# Substitutions in a minibinder against a Weissella DUF806 family protein

Target, a DUF806 family protein from Weissella: MSLLKEAKNLVRANANWAKTVYLNVVDVKQLDSNETSILIRNSTSSPTDYGSNQFHTYQGSIQVQIFLGLHASFDLEEKLIELLKVFNQEGWRILDTKPAIPDPDTHQLTATILVSKTKEAF

Starting minibinder, 89 residues: MSLLDRLLRRLSGRSRYSVAAFERYLKNASSYSSQNALAFAATYYILFLEKKDKRGAIRFFRRILEIVKDDPERRRDVERLLREIERSQ

Co-folded model of the target and the binder:
């Protein structure tokens, strides 16, 4: 299973407060700003642990962006912390977190999480 | 550290916002969450530090106070910023 699909499964299982989860691409101007949405995409990946007759591993980074609905009744920071704990418990490393700032056009808070995992290629 | 303090730290030294963006926000704001209102207050505060429009900022912060009036923690944070604006030259 790809790291992107694994991250999607974790987010869908643990982020019920988001109506829609997108993979790879979304046109931000077409998002429904009244609902919370999440965009998940690959950030980087590279082979690791080269060896002649050993496991090959890949380190992949996944970006998770949250576009907070304008009427959300939940605290975004609280939900971000919960989600980060889920990723960490499932063997992902937290590379970066950027708290939300408002988008000047949609007024939505937009937060970004960067997580990584090393996976056996074989 | 409070959400407000983290927002101000992240926004410090940059303005990507205009008065028109804040007017659009306030036009639709009556049903927005206090979390969104606090974030917008932080961004307007950064604009105020750059533009020095004290009277306009006070007007907008009073409208934001109506949105957060029933959320004591966020109301306190918005009031803190309003006091800083009122004290400024």
């Amino acid at each position: 299973m790809s790291l992107l699909k694994e991250a999607k499964n974790l987010v869908r299982a643990n982020a019920n407060w988001a109506k829609t989860v997108y993979l790879n691409v979304v046109d931000v101007k077409q998002l429904d700003s009244n609902e919370t949405s999440i965009l998940i995409r690959n950030s980087t990946s590279s082979p690791t642990d080269y060896g002649s007759n050993q496991f090959h591993t890949y380190q992949g980074s996944i970006q998770v962006q949250i576009f907070l609905g304008l009427h959300a009744s939940f605290d975004l920071e609280e939900k971000l912390i919960e989600l980060l704990k889920v990723f960490n418990q499932e063997g992902w490393r937290i590379l970066d977190t950027k708290p939300a700032i408002p988008d000047p056009d949609t007024h939505q808070l937009t937060a970004t999480i960067l997580v990584s995992k090393t996976k056996e290629a074989f | 550290m409070s959400l407000l303090d983290r927002l101000l730290r992240r926004l410090s030294g940059r303005s990507r916002y205009s008065v028109a963006a804040f007017e659009r926000y306030l036009k639709n704001a009556s049903s927005y969450s206090s979390q969104n209102a606090l974030a917008f207050a932080a961004t307007y505060y950064i604009l105020f530090l750059e533009k020095k429009d004290k009277r306009g900022a006070i007007r907008f912060f009073r409208r934001i106070l109506e949105i957060v009036k029933d959320d004591p923690e966020r109301r306190r944070d918005v009031e803190r910023l309003l006091r800083e604006i009122e004290r400024s030259q």

The target site spans two stretches. One runs from L68 through a loop to the helical residues L76 and E77. The other, T97 to L109, mixes strand and loop, with nonpolar side chains set among K98, D103 and H107.

All structures and binding effects here are computed estimates, and none has been measured. Each candidate is built on and ranked against the current lead, the best design so far.

## Y25D/Q35W

Predicted binding strength for Y25D/Q35W is lower than for the starting design, which remains the lead. Helix 2 trades an aromatic ring for an acid, and helix 3 gains a bulky indole. Neither design can be placed reliably on the target, so contacts offer no explanation.

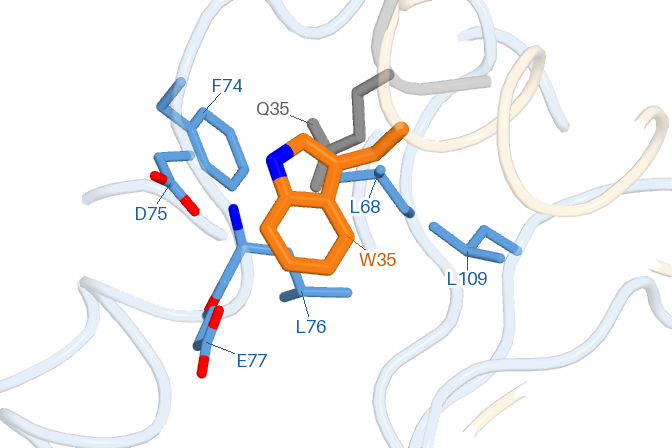
Q35W near target L68, F74 and L76, with the old side chain gray, the new one orange and target residues blue. Dashes in these pictures mark polar contacts in a single prediction; some don't hold up in repeat predictions, and the text doesn't count them.

## Y32W/F40M

Judged against the current lead, Y32W/F40M confers essentially no change in predicted binding and is not kept. A loop aromatic grows and a helix 3 ring becomes a flexible chain, but the binding mode stays uncertain.

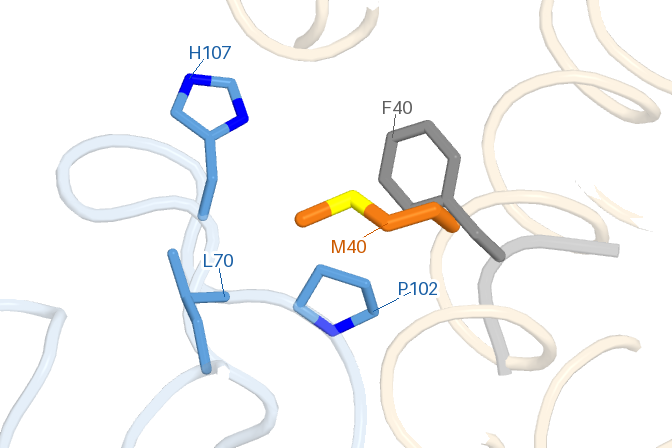
F40M with target L70, P102 and H107.

## Y17I/T43I

The prediction for Y17I/T43I is weakened binding, so the lead stands. Both positions lose a hydroxyl, and position 17 also loses its ring. Without a dependable pose, the cause remains open.

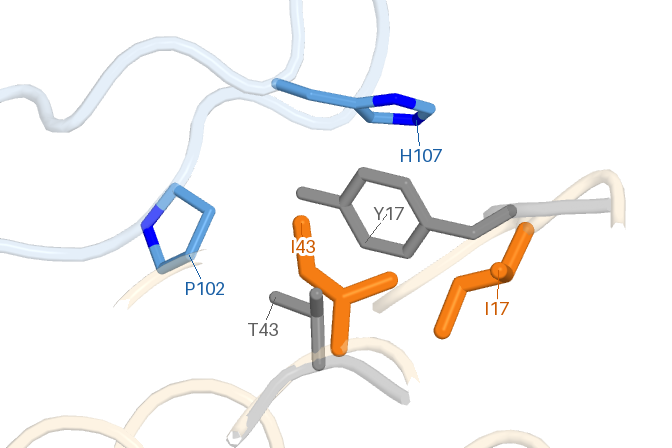
Y17I/T43I near target P102 and H107, with the old binder laid onto the new pose.

## R10F/R24E

Following R10F/R24E, the complex shows greatly improved predicted binding, and this candidate becomes the lead. The binder now has a well-defined pose. F10 in helix 1 rests against target K98, P99 and I101, while E24 in helix 2 only grazes target H107. A phenyl ring plausibly suits that largely nonpolar patch, though this pair alone cannot apportion the credit.

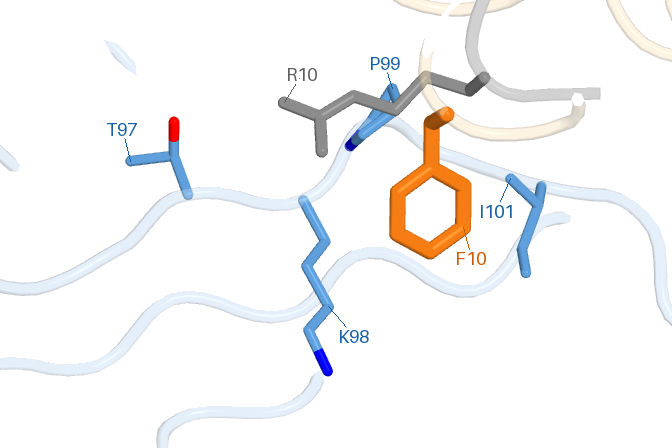
R10F with target K98, P99 and I101.

## R6E

Variant R6E is modelled as a severely compromised binder and is dropped. In the lead, R6 of helix 1 forms a salt bridge with target E77 and a hydrogen bond to target T97. Reversing its charge probably turns attraction into repulsion, and no reliable pose remains.

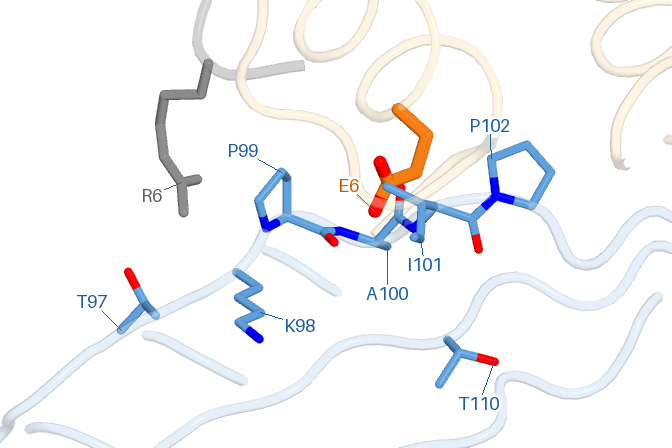
R6E overlaid on the earlier pose, near target T97, K98 and P99.

## Q35K/N36F

Computed binding strength for Q35K/N36F is far below the current lead's. Both original amides in helix 3 hydrogen-bond to the target backbone, Q35 at F74 and L76, and N36 at H107. Q35 also leans on target L68. The variant has no clear placement, perhaps because lysine cannot accept a hydrogen bond or because phenylalanine is too bulky.

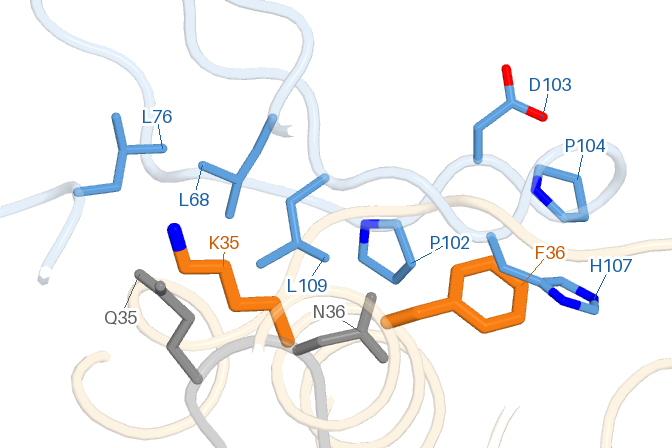
Q35K/N36F overlaid on the earlier pose, near target L68, L76 and H107.

## F40I

Against the current lead, F40I confers sharply diminished predicted binding and is set aside. F40 in helix 3 lies against target P102 and H107, and with isoleucine the pose becomes uncertain. In this sequence, the ring's reach may be needed to hold the helix in place.

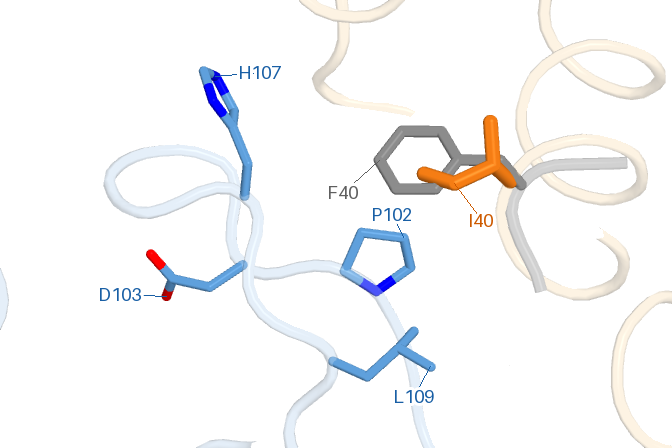
F40I with target P102, H107 and L109.

## N36V/T43E

For N36V/T43E, the computed call is improved binding, and both substitutions carry forward. V36 gives up the hydrogen bond to the target H107 backbone and merely brushes target L70, H107 and L109. E43 settles against target P102, which T43 hardly reached.

Binder R16 and A39 also gain contacts with P102, while binder Y32, Q35 and A39 lose contacts with target H107, L68 and L109, respectively. Closer engagement of P102 may explain the gain, but neither substitution is tested alone.

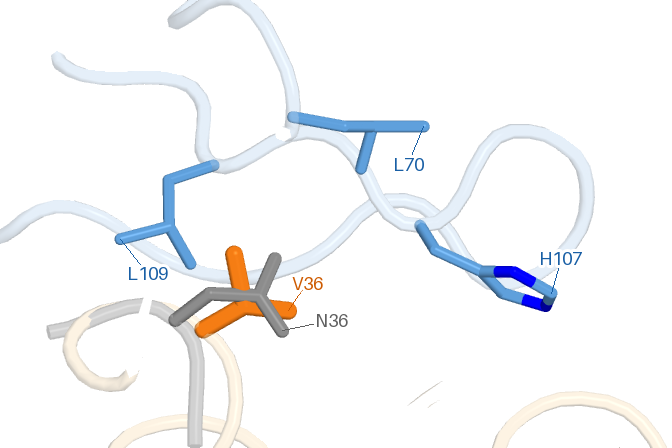
N36V with target L70, H107 and L109.

## I46A

Variant I46A is predicted to bind about as well as the current lead, which keeps I46. Neither side chain at this helix 3 position makes a lasting target contact. Small shifts elsewhere, such as binder S33 reaching target H71 and A72 and binder F10 leaving target K98, appear to have little net effect.

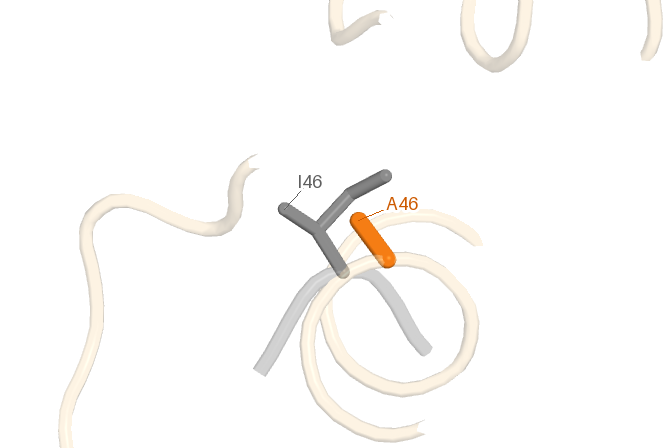
I46A, with no target residue close enough to draw.

## F40I with V36 and E43 in place

Predicted binding strength for F40I is now far higher than for the current lead, and the candidate takes its place. I40 keeps the contact with target P102 but releases H107. In the binder's loop, R16 and Y17 give up hydrogen bonds to the P102 backbone. R16 instead meets target P104, and Y17 lies against target D103 and bonds to its backbone.

The same substitution was strongly disfavored before N36V/T43E, so its effect depends on its neighbors. With them changed, the smaller side chain may let the loop seat better.

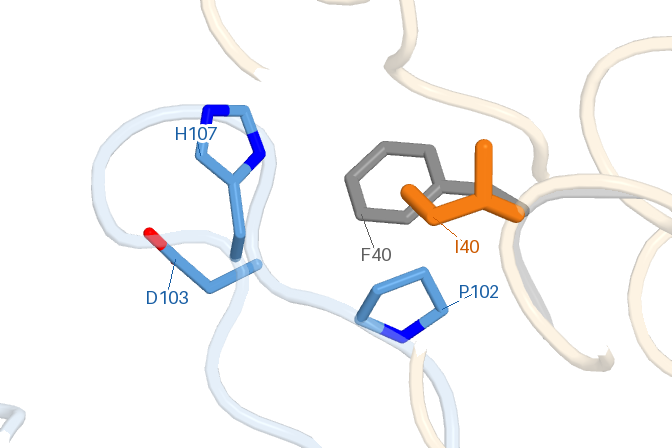
F40I with target P102, D103 and H107.

## L3N/Q35R

Relative to the current lead, L3N/Q35R confers much poorer modelled binding. L3 in helix 1 normally touches target E77, while Q35 sits against target D75 and bonds to the F74 and L76 backbone. The variant lacks a trustworthy pose, which could reflect lost nonpolar packing, arginine's poor fit in an amide's place, or both.

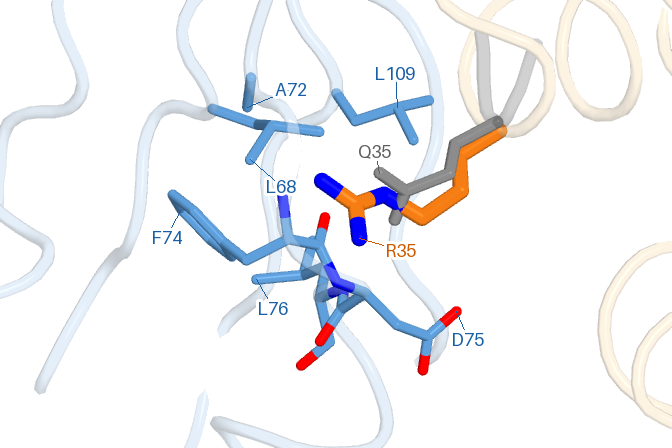
Q35R overlaid on the earlier pose, near target F74, D75 and L76.

## Y25E

The prediction for Y25E is greatly weakened binding. Y25 in helix 2 rests on target H107 and hydrogen-bonds to it through the binder backbone. E25 retains the packing but not the bond. Despite some new contacts elsewhere, binder F10 loses target K98 and P99, and binder L11 loses target I101, suggesting that tyrosine helps orient the whole binder.

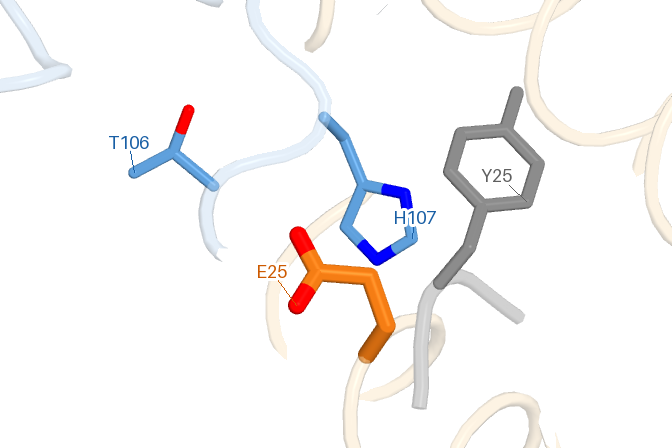
Y25E with target T106 and H107.

## F10R/Y25F

Following F10R/Y25F, the complex shows heavily impaired predicted binding. R10 still meets target K98, P99 and I101, and even adds a bond to the P99 backbone. F25, like E25, touches target H107 without the hydrogen bond. Partly burying a charge at position 10 may be costly, as may removing the tyrosine hydroxyl, but the effects cannot be separated.

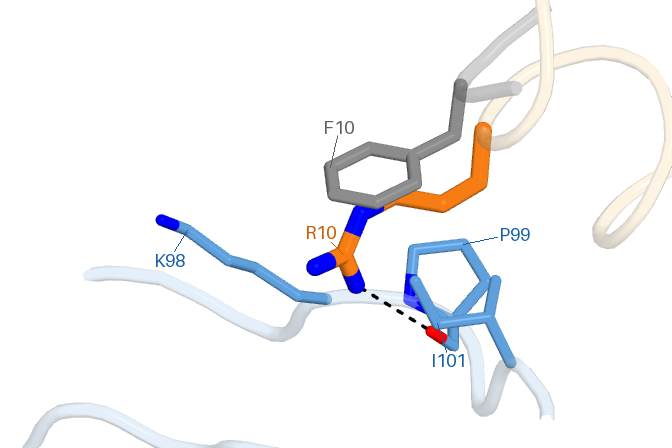
F10R with target K98, P99 and I101.

## Y17W/Y25D

Variant Y17W/Y25D is expected to be a far weaker binder. The lead's loop residue Y17 spans target P102, D103, P104 and H107, hydrogen-bonding to H107 and the D103 backbone. Tryptophan is larger and lacks the hydroxyl, while aspartate removes the ring at position 25. Either could account for the loss of a defined pose.

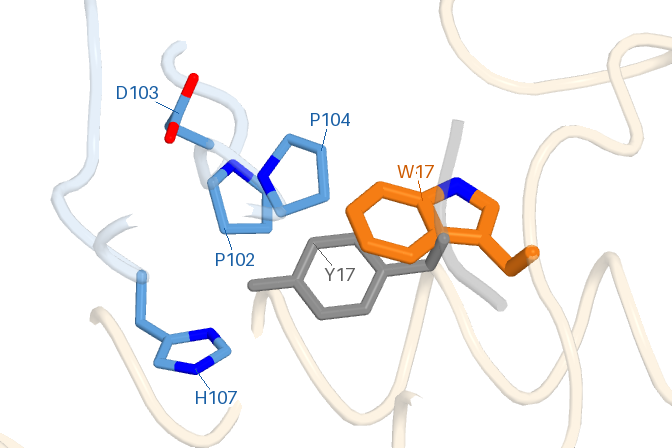
Y17W overlaid on the earlier pose, near target P102, D103, P104 and H107.

## R16F/E43I

Modelled binding strength for R16F/E43I falls far below the current lead's. R16 pairs with target D103 and touches P104, while E43 lies on target P102. Phenylalanine cannot form that salt bridge, and branched isoleucine may fit the proline less well. The variant's placement is unresolved.

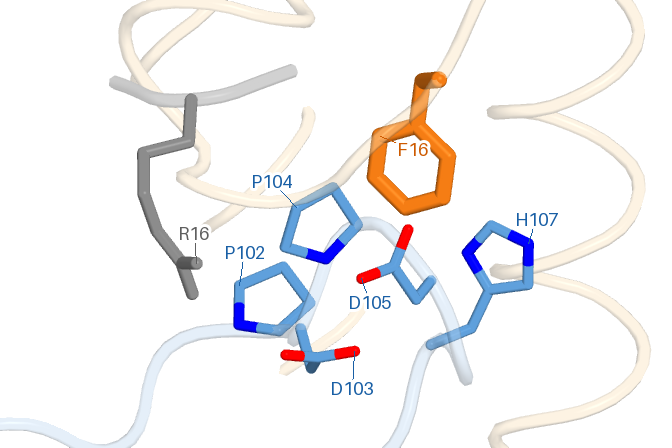
R16F overlaid on the earlier pose, near target D103, P104 and D105.

## Q35M

Judged against the current lead, Q35M confers greatly diminished predicted binding. Methionine is close to glutamine in size but cannot reproduce its hydrogen bonds to the target F74 and L76 backbone, and no dependable pose emerges. This points to the amide itself, consistent with the losses in candidates carrying tryptophan, lysine or arginine here.

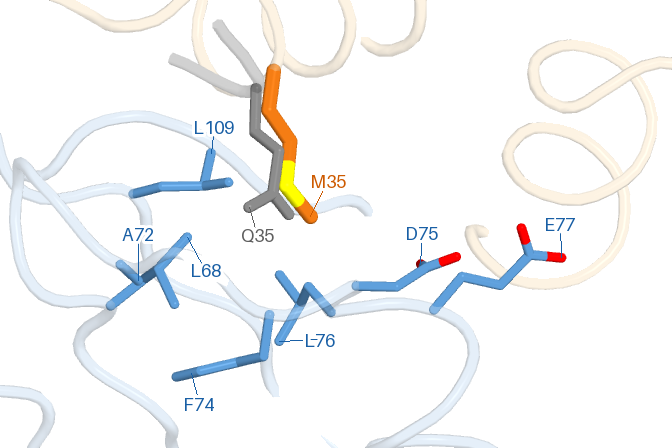
Q35M with target F74, D75 and L76.

## S33F

For S33F, the computed call is much weaker binding. Binder loop residue S33 makes a backbone-to-backbone hydrogen bond with target L70. Phenylalanine could in principle keep it, yet the pose becomes uncertain, so the ring may crowd the target or reshape the loop.

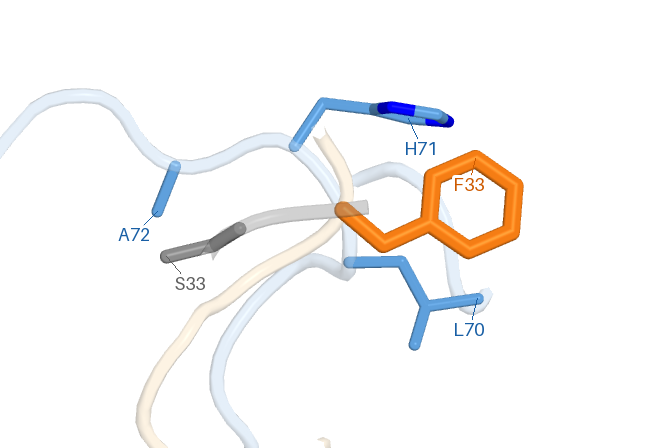
S33F overlaid on the earlier pose, near target L70, H71 and A72.

## R10F/R24E/N36V/F40I/T43E

The best design in the series carries these five substitutions and is predicted to bind far better than the start, in a well-defined pose.

Final sequence: MSLLDRLLRFLSGRSRYSVAAFEEYLKNASSYSSQVALAIAAEYYILFLEKKDKRGAIRFFRRILEIVKDDPERRRDVERLLREIERSQ

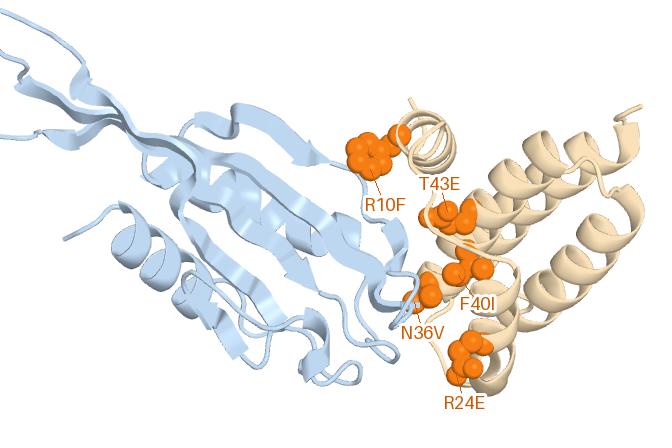
The final complex, with the target pale blue, the binder pale orange and side chains that differ from the start as orange spheres.

## What this target wants from a binder

The predictions favor nonpolar side chains over target P99 and I101, supplied by binder L7, F10 and L11, and close packing around target P102 from A39, I40 and E43. Isoleucine at position 40 is favored only after N36V/T43E. The target's acids are met by binder arginines: E77 by R6, D103 by R16 and D75 by R74, the last untested by substitution.

They also favor tyrosines at binder positions 17 and 25 beside target H107, glutamine at 35 for bonding to the target backbone, and a small residue at 33. Position 46 tolerates alanine. The changes to avoid are an acid at 6 or 25, loss of the amide at 35 and bulk at 33. Paired substitutions also argue, less directly, against arginine at 10 and against replacing R16 or Y17.